Mutating a helical minibinder against a Rieske domain protein

The binder covers a patch of strands, loops and short helical segments on a Rieske domain-containing protein from Sphingopyxis macrogoltabida. This surface mixes acidic side chains, exposed backbone and hydrophobic groups.

Target sequence: MTERAMSGEESASATWHSVVDCSAVDSGEAYGAEINGQQIVIFHTEEGFFCTGNLCTHGEAMLSDGLLDGCIVECPLHFAQFDVRTGEALSSPAFIPVSSYPTRIVDEKVEILMPS

Starting binder sequence: QFELMLEFLEEYAKHIKTREELEEMKREIRELMKYFRENPDKMTEEEREEFEEFAMEITKIYHEAAKELREKRKNQ

A model of the two together, with the target as the first chain:
């Protein structure tokens, strides 16, 4: 019932999807996209690329419109903070985590693992 | 008061030419947001609503500057 059942643990039905060229997302920036009807965001950090759901779970703001500092993104609406590596909500006990998707680099493109 | 800061940030953003300057702008915005987030008793409810609108506006200015910098490098 929860998003946990659809995360990377359900790998038998999941496939890798190409999202964006690595060069299209500068370090410290993010790239919002829609893959298989899911709003997602790619973050380019010094630790590499990470992907979460794009919709801030507190409200109707997009994390791609937020500010990325290291591996922490801050949504400008109510200042919710999330760890982009895990989707964990950090700054408010009322916020629900966002989805997190495994990422990899193939042929200079960022790919994510998502259920088909 | 926020109007003057917004005018400053808009003018600063027009002159950003390097990623380092863009990161400096981002850092300054985050420090301002952190100060007000951690000092809620320093504002009335009305001032807090004004700050939230300001925060959304300066973040938009930041993203426009980042987009322009990337487009400038693509055209070189």
């Amino acid at each position: 019932m929860t998003e946990r059942a659809m995360s990377g643990e359900e790998s038998a039905s999941a496939t890798w999807h190409s999202v964006v060229d690595c060069s299209a997302v500068d370090s410290g920036e993010a790239y919002g996209a829609e893959i298989n009807g899911q709003q997602i965001v790619i973050f380019h950090t010094e630790e590499g690329f990470f992907c979460t759901g794009n919709l801030c779970t507190h409200g109707e703001a997009m994390l791609s419109d937020g500010l990325l500092d290291g591996c922490i993104v801050e949504c400008p609406l109510h200042f919710a903070q999330f760890d982009v590596r895990t989707g964990e909500a950090l700054s408010s006990p009322a916020f629900i985590p966002v989805s997190s998707y495994p990422t990899r680099i193939v042929d200079e493109k960022v790919e994510i693992l998502m259920p088909s | 008061q926020f109007e003057l800061m917004l005018e400053f940030l808009e003018e600063y953003a027009k002159h950003i030419k390097t990623r380092e300057e863009l990161e400096e702008m981002k850092r300054e915005i985050r420090e301002l947001m952190k100060y007000f987030r951690e000092n809620p008793d320093k504002m009335t409810e009305e001032e807090r609503e004004e700050f939230e609108e300001f925060a959304m506006e300066i973040t938009k200015i930041y993203h426009e500057a980042a987009k322009e910098l990337r487009e400038k490098r693509k055209n070189q």

The target's acidic residues here are D26, E29, D65, D69 and E74, and its hydrophobic ones include L67, P76 and F79. The binder, 76 residues long, meets them with its second and third helices. All structures and binding outcomes below are computational estimates, and none has been measured. Each round mutates the reference, meaning the best design so far, and is compared with it. Mutations are always in the binder.

Round 1 makes R30I+R70N. R30, on helix 2, forms salt bridges with target D69 and E74, packs against L67 and D69, and hydrogen bonds to the L67 backbone. R70, on helix 3, only grazes target D26. Predicted affinity shows a large decline from the reference. The variant cannot be placed reliably on the target, so its contacts are unknown. Two positive charges are gone from beside an acidic surface, but this pair alone cannot show which matters.

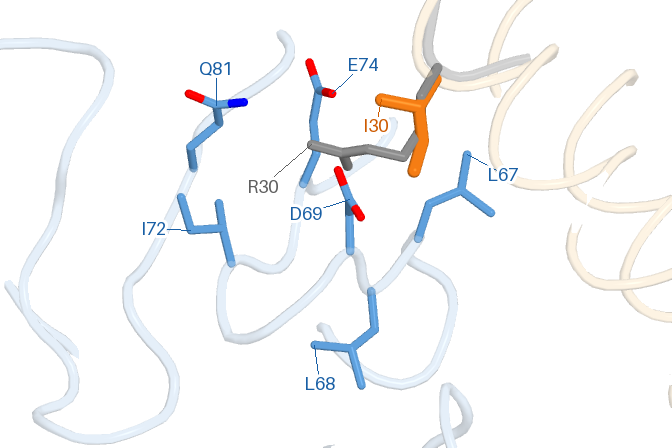
R30I overlaid on the earlier pose near target L67, D69 and E74, with the old side chain gray, the new one orange and target residues blue. These views use one predicted model apiece and draw its polar contacts as dashes; a bond that most other predictions lack is treated as absent in the text.

Round 2 makes R70N alone, replacing the arginine at the fringe of target D26. Under this variant, interaction with the target is predicted to be strongly disfavoured, again without a dependable pose. So faint a contact does not explain the loss, though longer-range attraction may contribute. Since R70N is this costly by itself, round 1 says little about R30I.

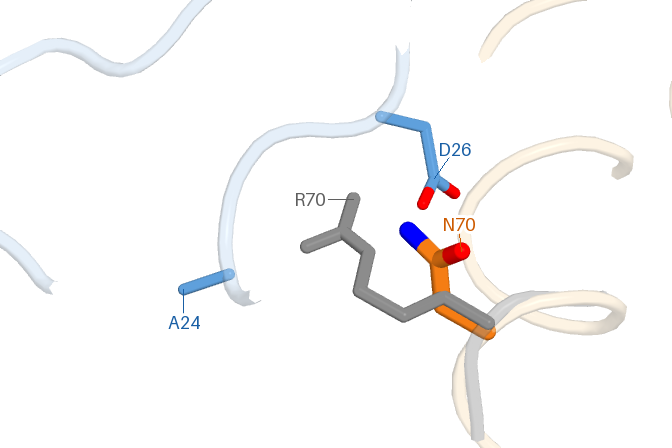
R70N overlaid on the earlier pose, beside target A24 and D26.

Round 3 makes R19I+R73N. R19, on helix 2, lies against target D26 in a salt bridge, while R73, on helix 3, has no lasting contact. The computed verdict is reduced binding. Neither new residue holds on to the target. Binder K26 loses its hydrogen bond to the target G28 backbone and binder Y62 stops packing on target E29, although binder E52 gains a hydrogen bond to target H78. The missing salt bridge is a plausible cause, but R73N may share the responsibility.

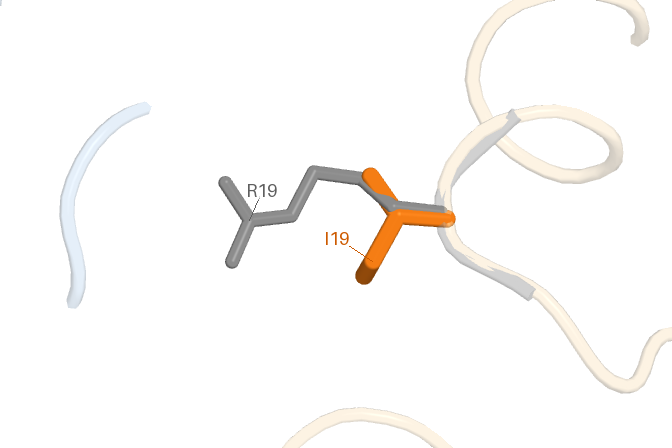
R19I with the old binder overlaid on the new pose, where no target residue is near enough to be drawn.

Round 4 makes R30E+A55Y. R30 pairs with target D69 and E74, and the small A55, on helix 3, rests against target F79. Where these mutations are made, predicted affinity drops steeply, and no credible pose emerges. Glutamate would face two like charges, and tyrosine may crowd F79. Either could account for the result.

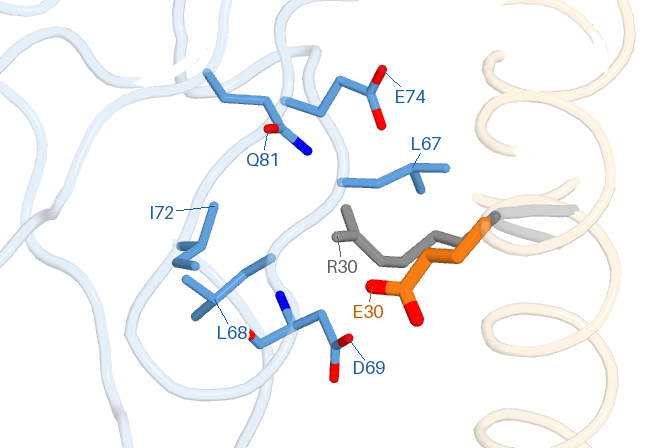
R30E overlaid on the earlier pose, among target L67, D69, E74 and Q81.

Round 5 makes R70Y, returning to the arginine that skims target D26. Modelled binding after this mutation is far weaker, and the binder's placement is uncertain. A small polar residue and a large aromatic one now give the same result. That suggests a need for arginine's charge or flexible reach, which the visible contacts do not reveal.

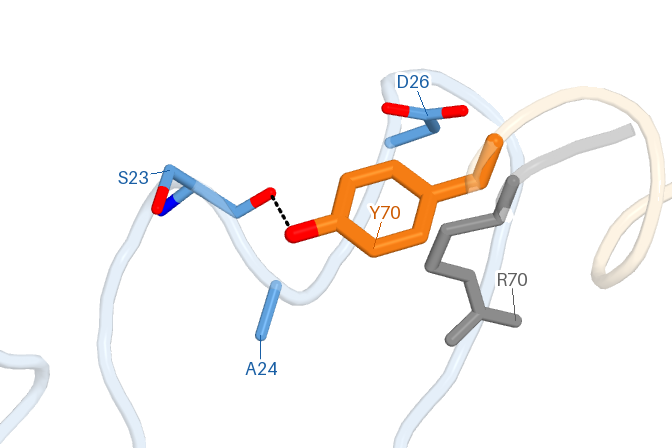
R70Y beside target S23, A24 and D26.

Round 6 makes R30Q, at the arginine linking target D69, E74 and the L67 backbone. The affinity estimate marks a large decline from the reference, with no trustworthy arrangement of the two chains. Glutamine can donate hydrogen bonds, but it is shorter and cannot form salt bridges. This single mutation suggests that the site needs a long, positive side chain, consistent with both earlier variants at position 30.

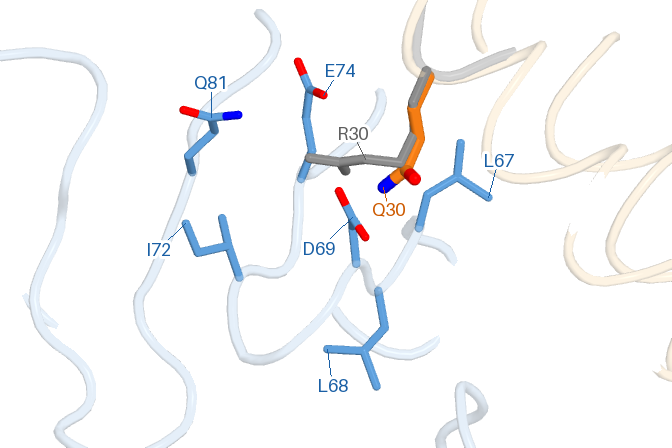
R30Q overlaid on the earlier pose, near target L67, D69 and E74.

Round 7 makes H63F. H63, on helix 3, packs against target D65 and hydrogen bonds to the backbone of D65 and G66. With phenylalanine here, interaction is expected to be heavily disfavoured. The model finds no reliable binding position. Phenylalanine keeps a flat ring but lacks histidine's nitrogens, so it probably leaves those backbone groups without a partner.

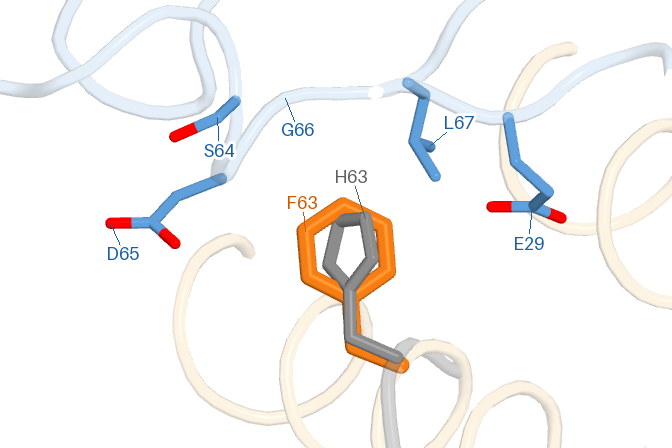
H63F overlaid on the earlier pose, near target S64, D65, G66 and L67.

Round 8 makes R19Q, changing only the salt-bridge partner of target D26. The predicted verdict is reduced binding. Q19 makes no persistent contact, and binder Y62 loses both its hydrogen bond and its packing with target E29. Binder M33 gains contact with target L67, and binder E23 moves away from the like-charged E29, but these apparently do not compensate. As in round 3, removing R19 seems to loosen its neighbourhood.

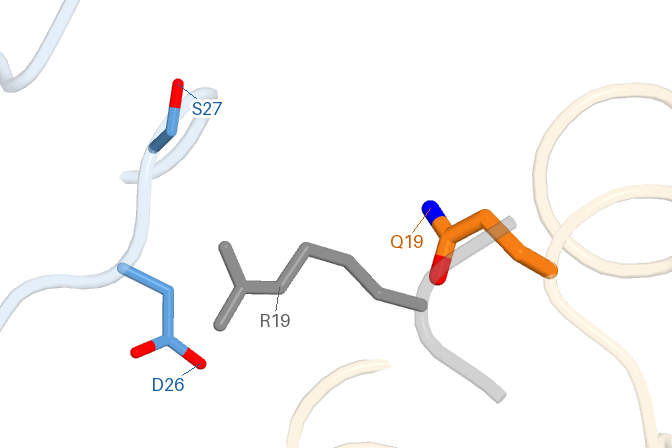
R19Q near target D26 and S27.

Round 9 makes F36Y+A55V. F36, on helix 2, has no regular contact with the target, and A55 touches target F79. With this pair, computed affinity climbs, and the variant becomes the reference. Y36 and V55 both pack against F79, while binder F51 withdraws from it. Binder E52 now packs against and hydrogen bonds to target H78, and binder M33 reaches target L67. A closer fit around the F79 ring is the likely gain, though neither mutation can be credited separately.

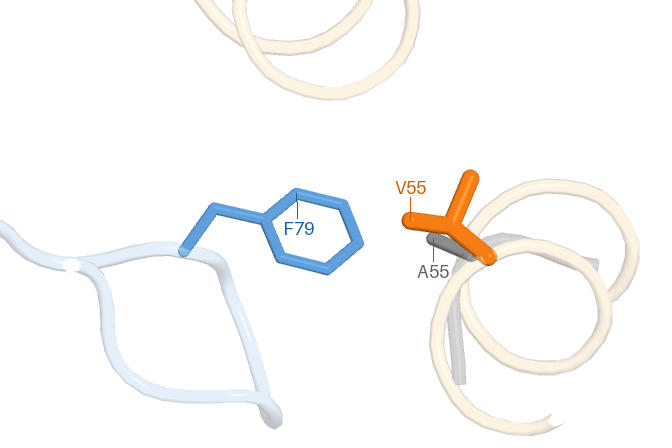
A55V next to target F79.

Round 10 makes K17R+V55I. K17 sits in a binder loop without sustained target contact, and V55 lies against target F79. Binding afterwards is predicted to be weaker. R17 still contacts nothing consistently and I55 still touches F79, but binder E52 loses its hydrogen bonds to the side chain and backbone of target H78, and binder R37 leaves target Q81. The extra bulk at 55 is a suspect, although K17R is not excluded.

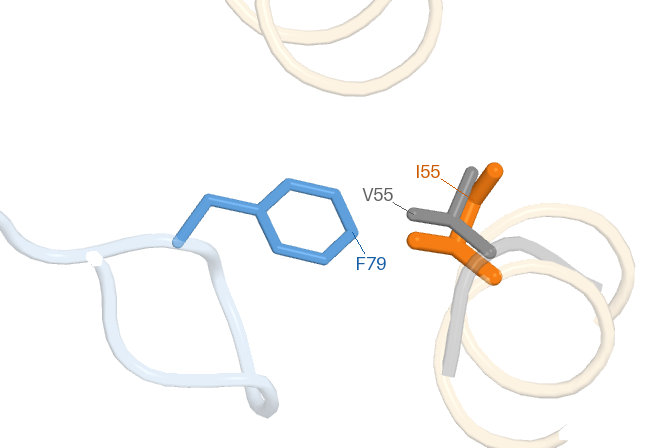
V55I, made together with K17R, next to target F79.

Round 11 makes R27Q+T59M. R27, on helix 2, has no stable target contact, while T59, on helix 3, packs against target L67. The predicted affinity is a step down from the reference. Q27 brushes target D69, and M59 covers G66 as well as L67. Binder F51 returns to target F79, but binder M33 loses L67 and binder K26 loses its bond to the G28 backbone. Binder E23 trades one acidic target neighbour, E29, for another, D69. Crowding and lost positive charge are both possible causes.

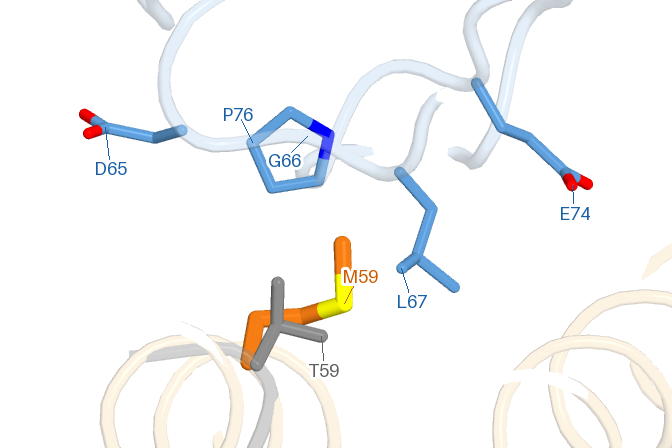
T59M, made together with R27Q, near target G66, L67, E74 and P76.

Round 12 makes V55I alone, adding one carbon to the side chain against target F79. Under this variant, the modelled interaction is disfavoured. I55 keeps F79, but binder R37 again leaves target Q81, and binder E52 loses its packing and backbone hydrogen bond with target H78. V55I is therefore enough to produce a decline like that of round 10. The space appears to fit valine, with anything larger nudging nearby contacts apart.

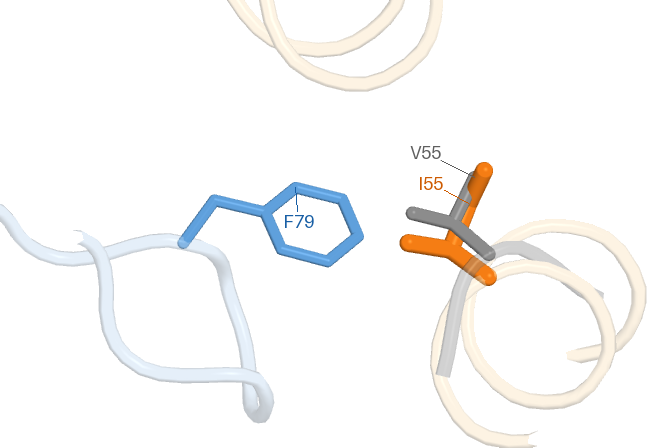
V55I as a single mutation, next to target F79.

Round 13 makes T59M alone, replacing the threonine on target L67. The verdict from the calculation is reduced binding. M59 spreads over target G66, L67 and P76, and binder M56 also packs on P76, yet binder E52 loses its hydrogen bond to the target H78 backbone. More contact need not mean a better fit: methionine may be too large for the space its neighbours leave.

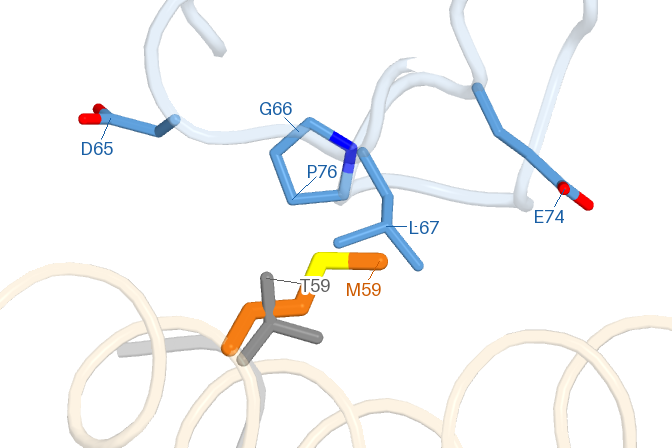
T59M as a single mutation, near target G66, L67 and P76.

Round 14 makes M33A+T59M. M33, on helix 2, lies across target L67, E74 and F79, and T59 touches L67. Where both are changed, predicted affinity is roughly preserved, and the reference stays. A33 keeps only F79, while M59 extends across G66, L67, P76 and F79. Since T59M alone is unfavourable, shrinking residue 33 appears to offset it, probably by making room. The two positions seem to share space for one long side chain.

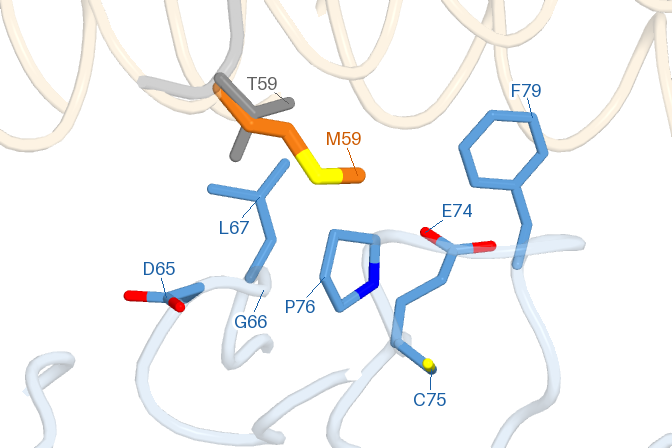
T59M, made together with M33A, near target G66, L67, P76 and F79.

Round 15 makes R19N. In the current reference, R19 forms a salt bridge with target D26 and a hydrogen bond to the S27 backbone. Expected binding after the mutation is weaker. N19 keeps neither contact, and the hydrogen bonds from binder K26 to target G28 and from binder Y62 to target E29 also disappear, as does the close approach of binder E23 to E29. Isoleucine, glutamine and asparagine all lack arginine's reach and charge, which likely secure this edge of the interface.

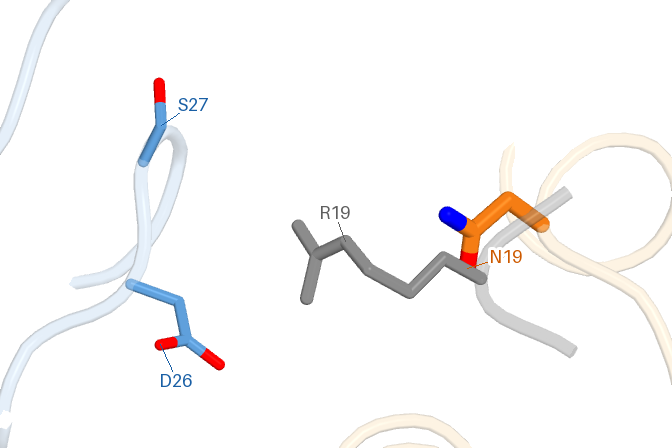
R19N near target D26 and S27.

Round 16 makes M56N. M56, on helix 3, has only marginal contact with target P76 in the reference. Computed affinity shows an improvement, and the mutation is carried forward. N56 packs against P76 and hydrogen bonds to its backbone, while binder T59 loses contact with target L67. Proline's backbone carbonyl can accept a hydrogen bond, which asparagine can donate and methionine cannot. That probably explains the advantage of a polar residue beside a hydrophobic one.

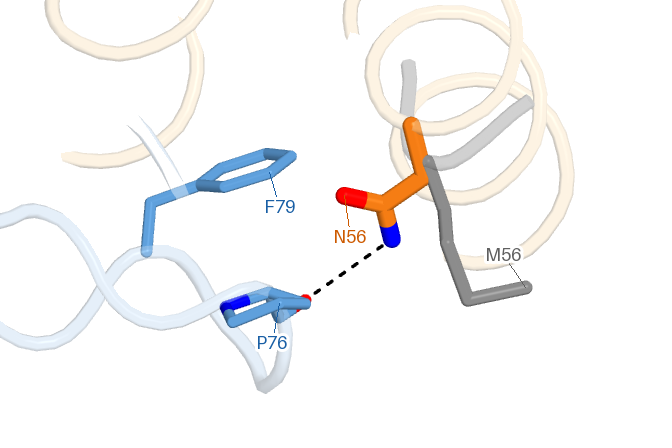
M56N beside target P76 and F79.

Round 17 makes M5I. M5 is on helix 1 and has no consistent contact with the target. Under this variant, interaction is predicted to be sharply disfavoured, and the complex cannot be modelled with confidence. Interface contacts offer no explanation. The branched isoleucine might disturb the binder's own helix or packing, but that is conjecture.

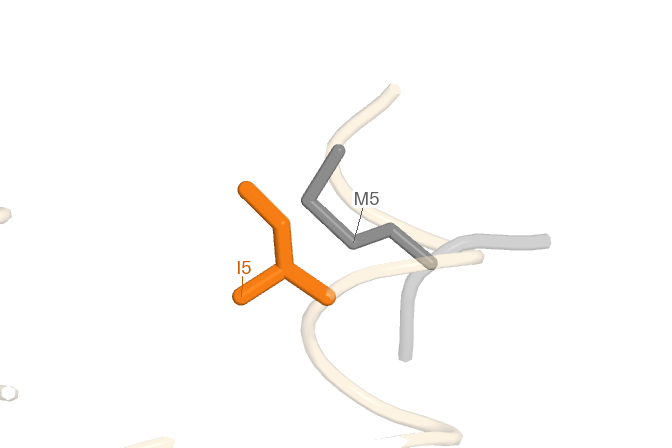
M5I, with no target residue near enough to be drawn.

Round 18 makes K26M. Binder K26, on helix 2, packs against target L67 and hydrogen bonds to the backbone of G28 and L68. The modelled verdict is greatly reduced binding, with no well-defined pose. Methionine resembles lysine's hydrocarbon stem but has no charged amino group. The bonds from that group to the backbone carbonyls therefore seem to be the important part.

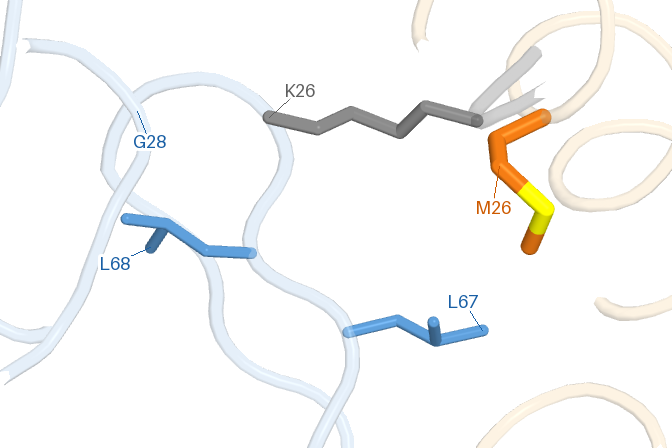
K26M near target G28, L67 and L68.

Round 19 makes K74L. Binder K74, near the end of helix 3, makes no enduring target contact. With this mutation, predicted affinity climbs, and the variant becomes the reference. L74 lightly touches target S23 and A24. Such slight contact hardly explains the gain, though leucine may help the helix end settle against the target.

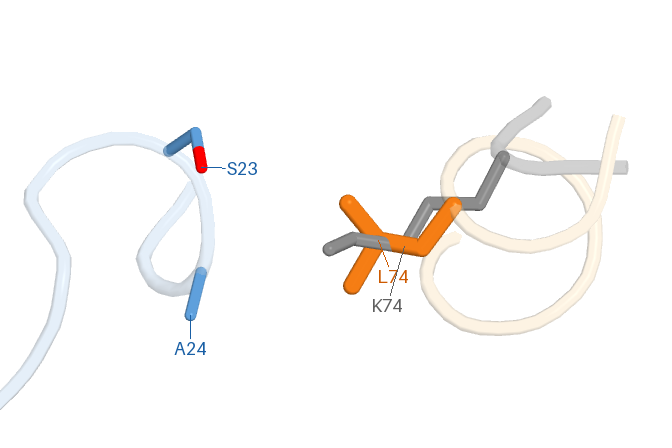
K74L beside target S23 and A24.

The best design overall carries F36Y+A55V+M56N+K74L. It is predicted to bind far better than the start, and its interface is modelled with confidence.

Final binder sequence: QFELMLEFLEEYAKHIKTREELEEMKREIRELMKYYRENPDKMTEEEREEFEEFVNEITKIYHEAAKELREKRLNQ

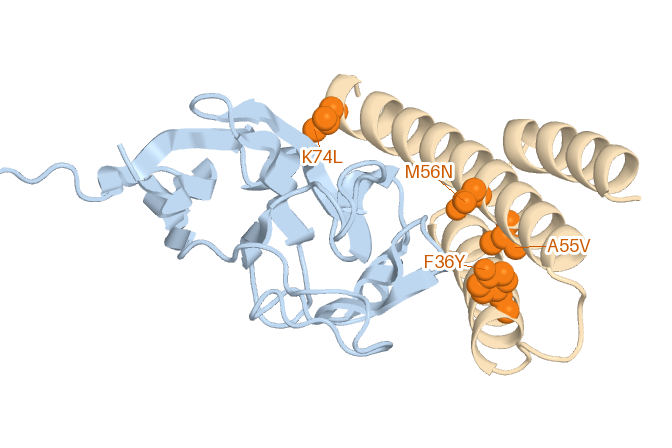
The whole final complex, with the target pale blue, the binder pale orange and the side chains that differ from the start shown as orange spheres.

The predictions favor long, positive side chains facing this target's acids: binder R19 at target D26 and binder R30 at target D69. They also favor keeping binder R70, which ends up against target A24, although its contacts never fully explain its importance. In the final model, binder R37 and R73 add salt bridges to target E74 and D26, respectively.

Exposed target backbone calls for well-placed hydrogen-bonding groups, with binder K26 at G28 and L68, binder H63 at D65 and G66, and binder N56 at P76. Binder Y36 and E52 bond to target H78, and binder Y62 to target E29. The hydrophobic centre appears to want a measured fit, with binder I29, M33 and Y62 on target L67, and binder M33, Y36 and V55 around target F79. At the rim, leucine is preferred to lysine at binder position 74.

The predictions argue against neutralising binder positions 19, 30 or 70, removing the polar groups at 26 or 63, enlarging 55 beyond valine, or placing methionine at 59 while M33 remains. They also favor keeping binder M5 over isoleucine, even though it has no steady hold on the target.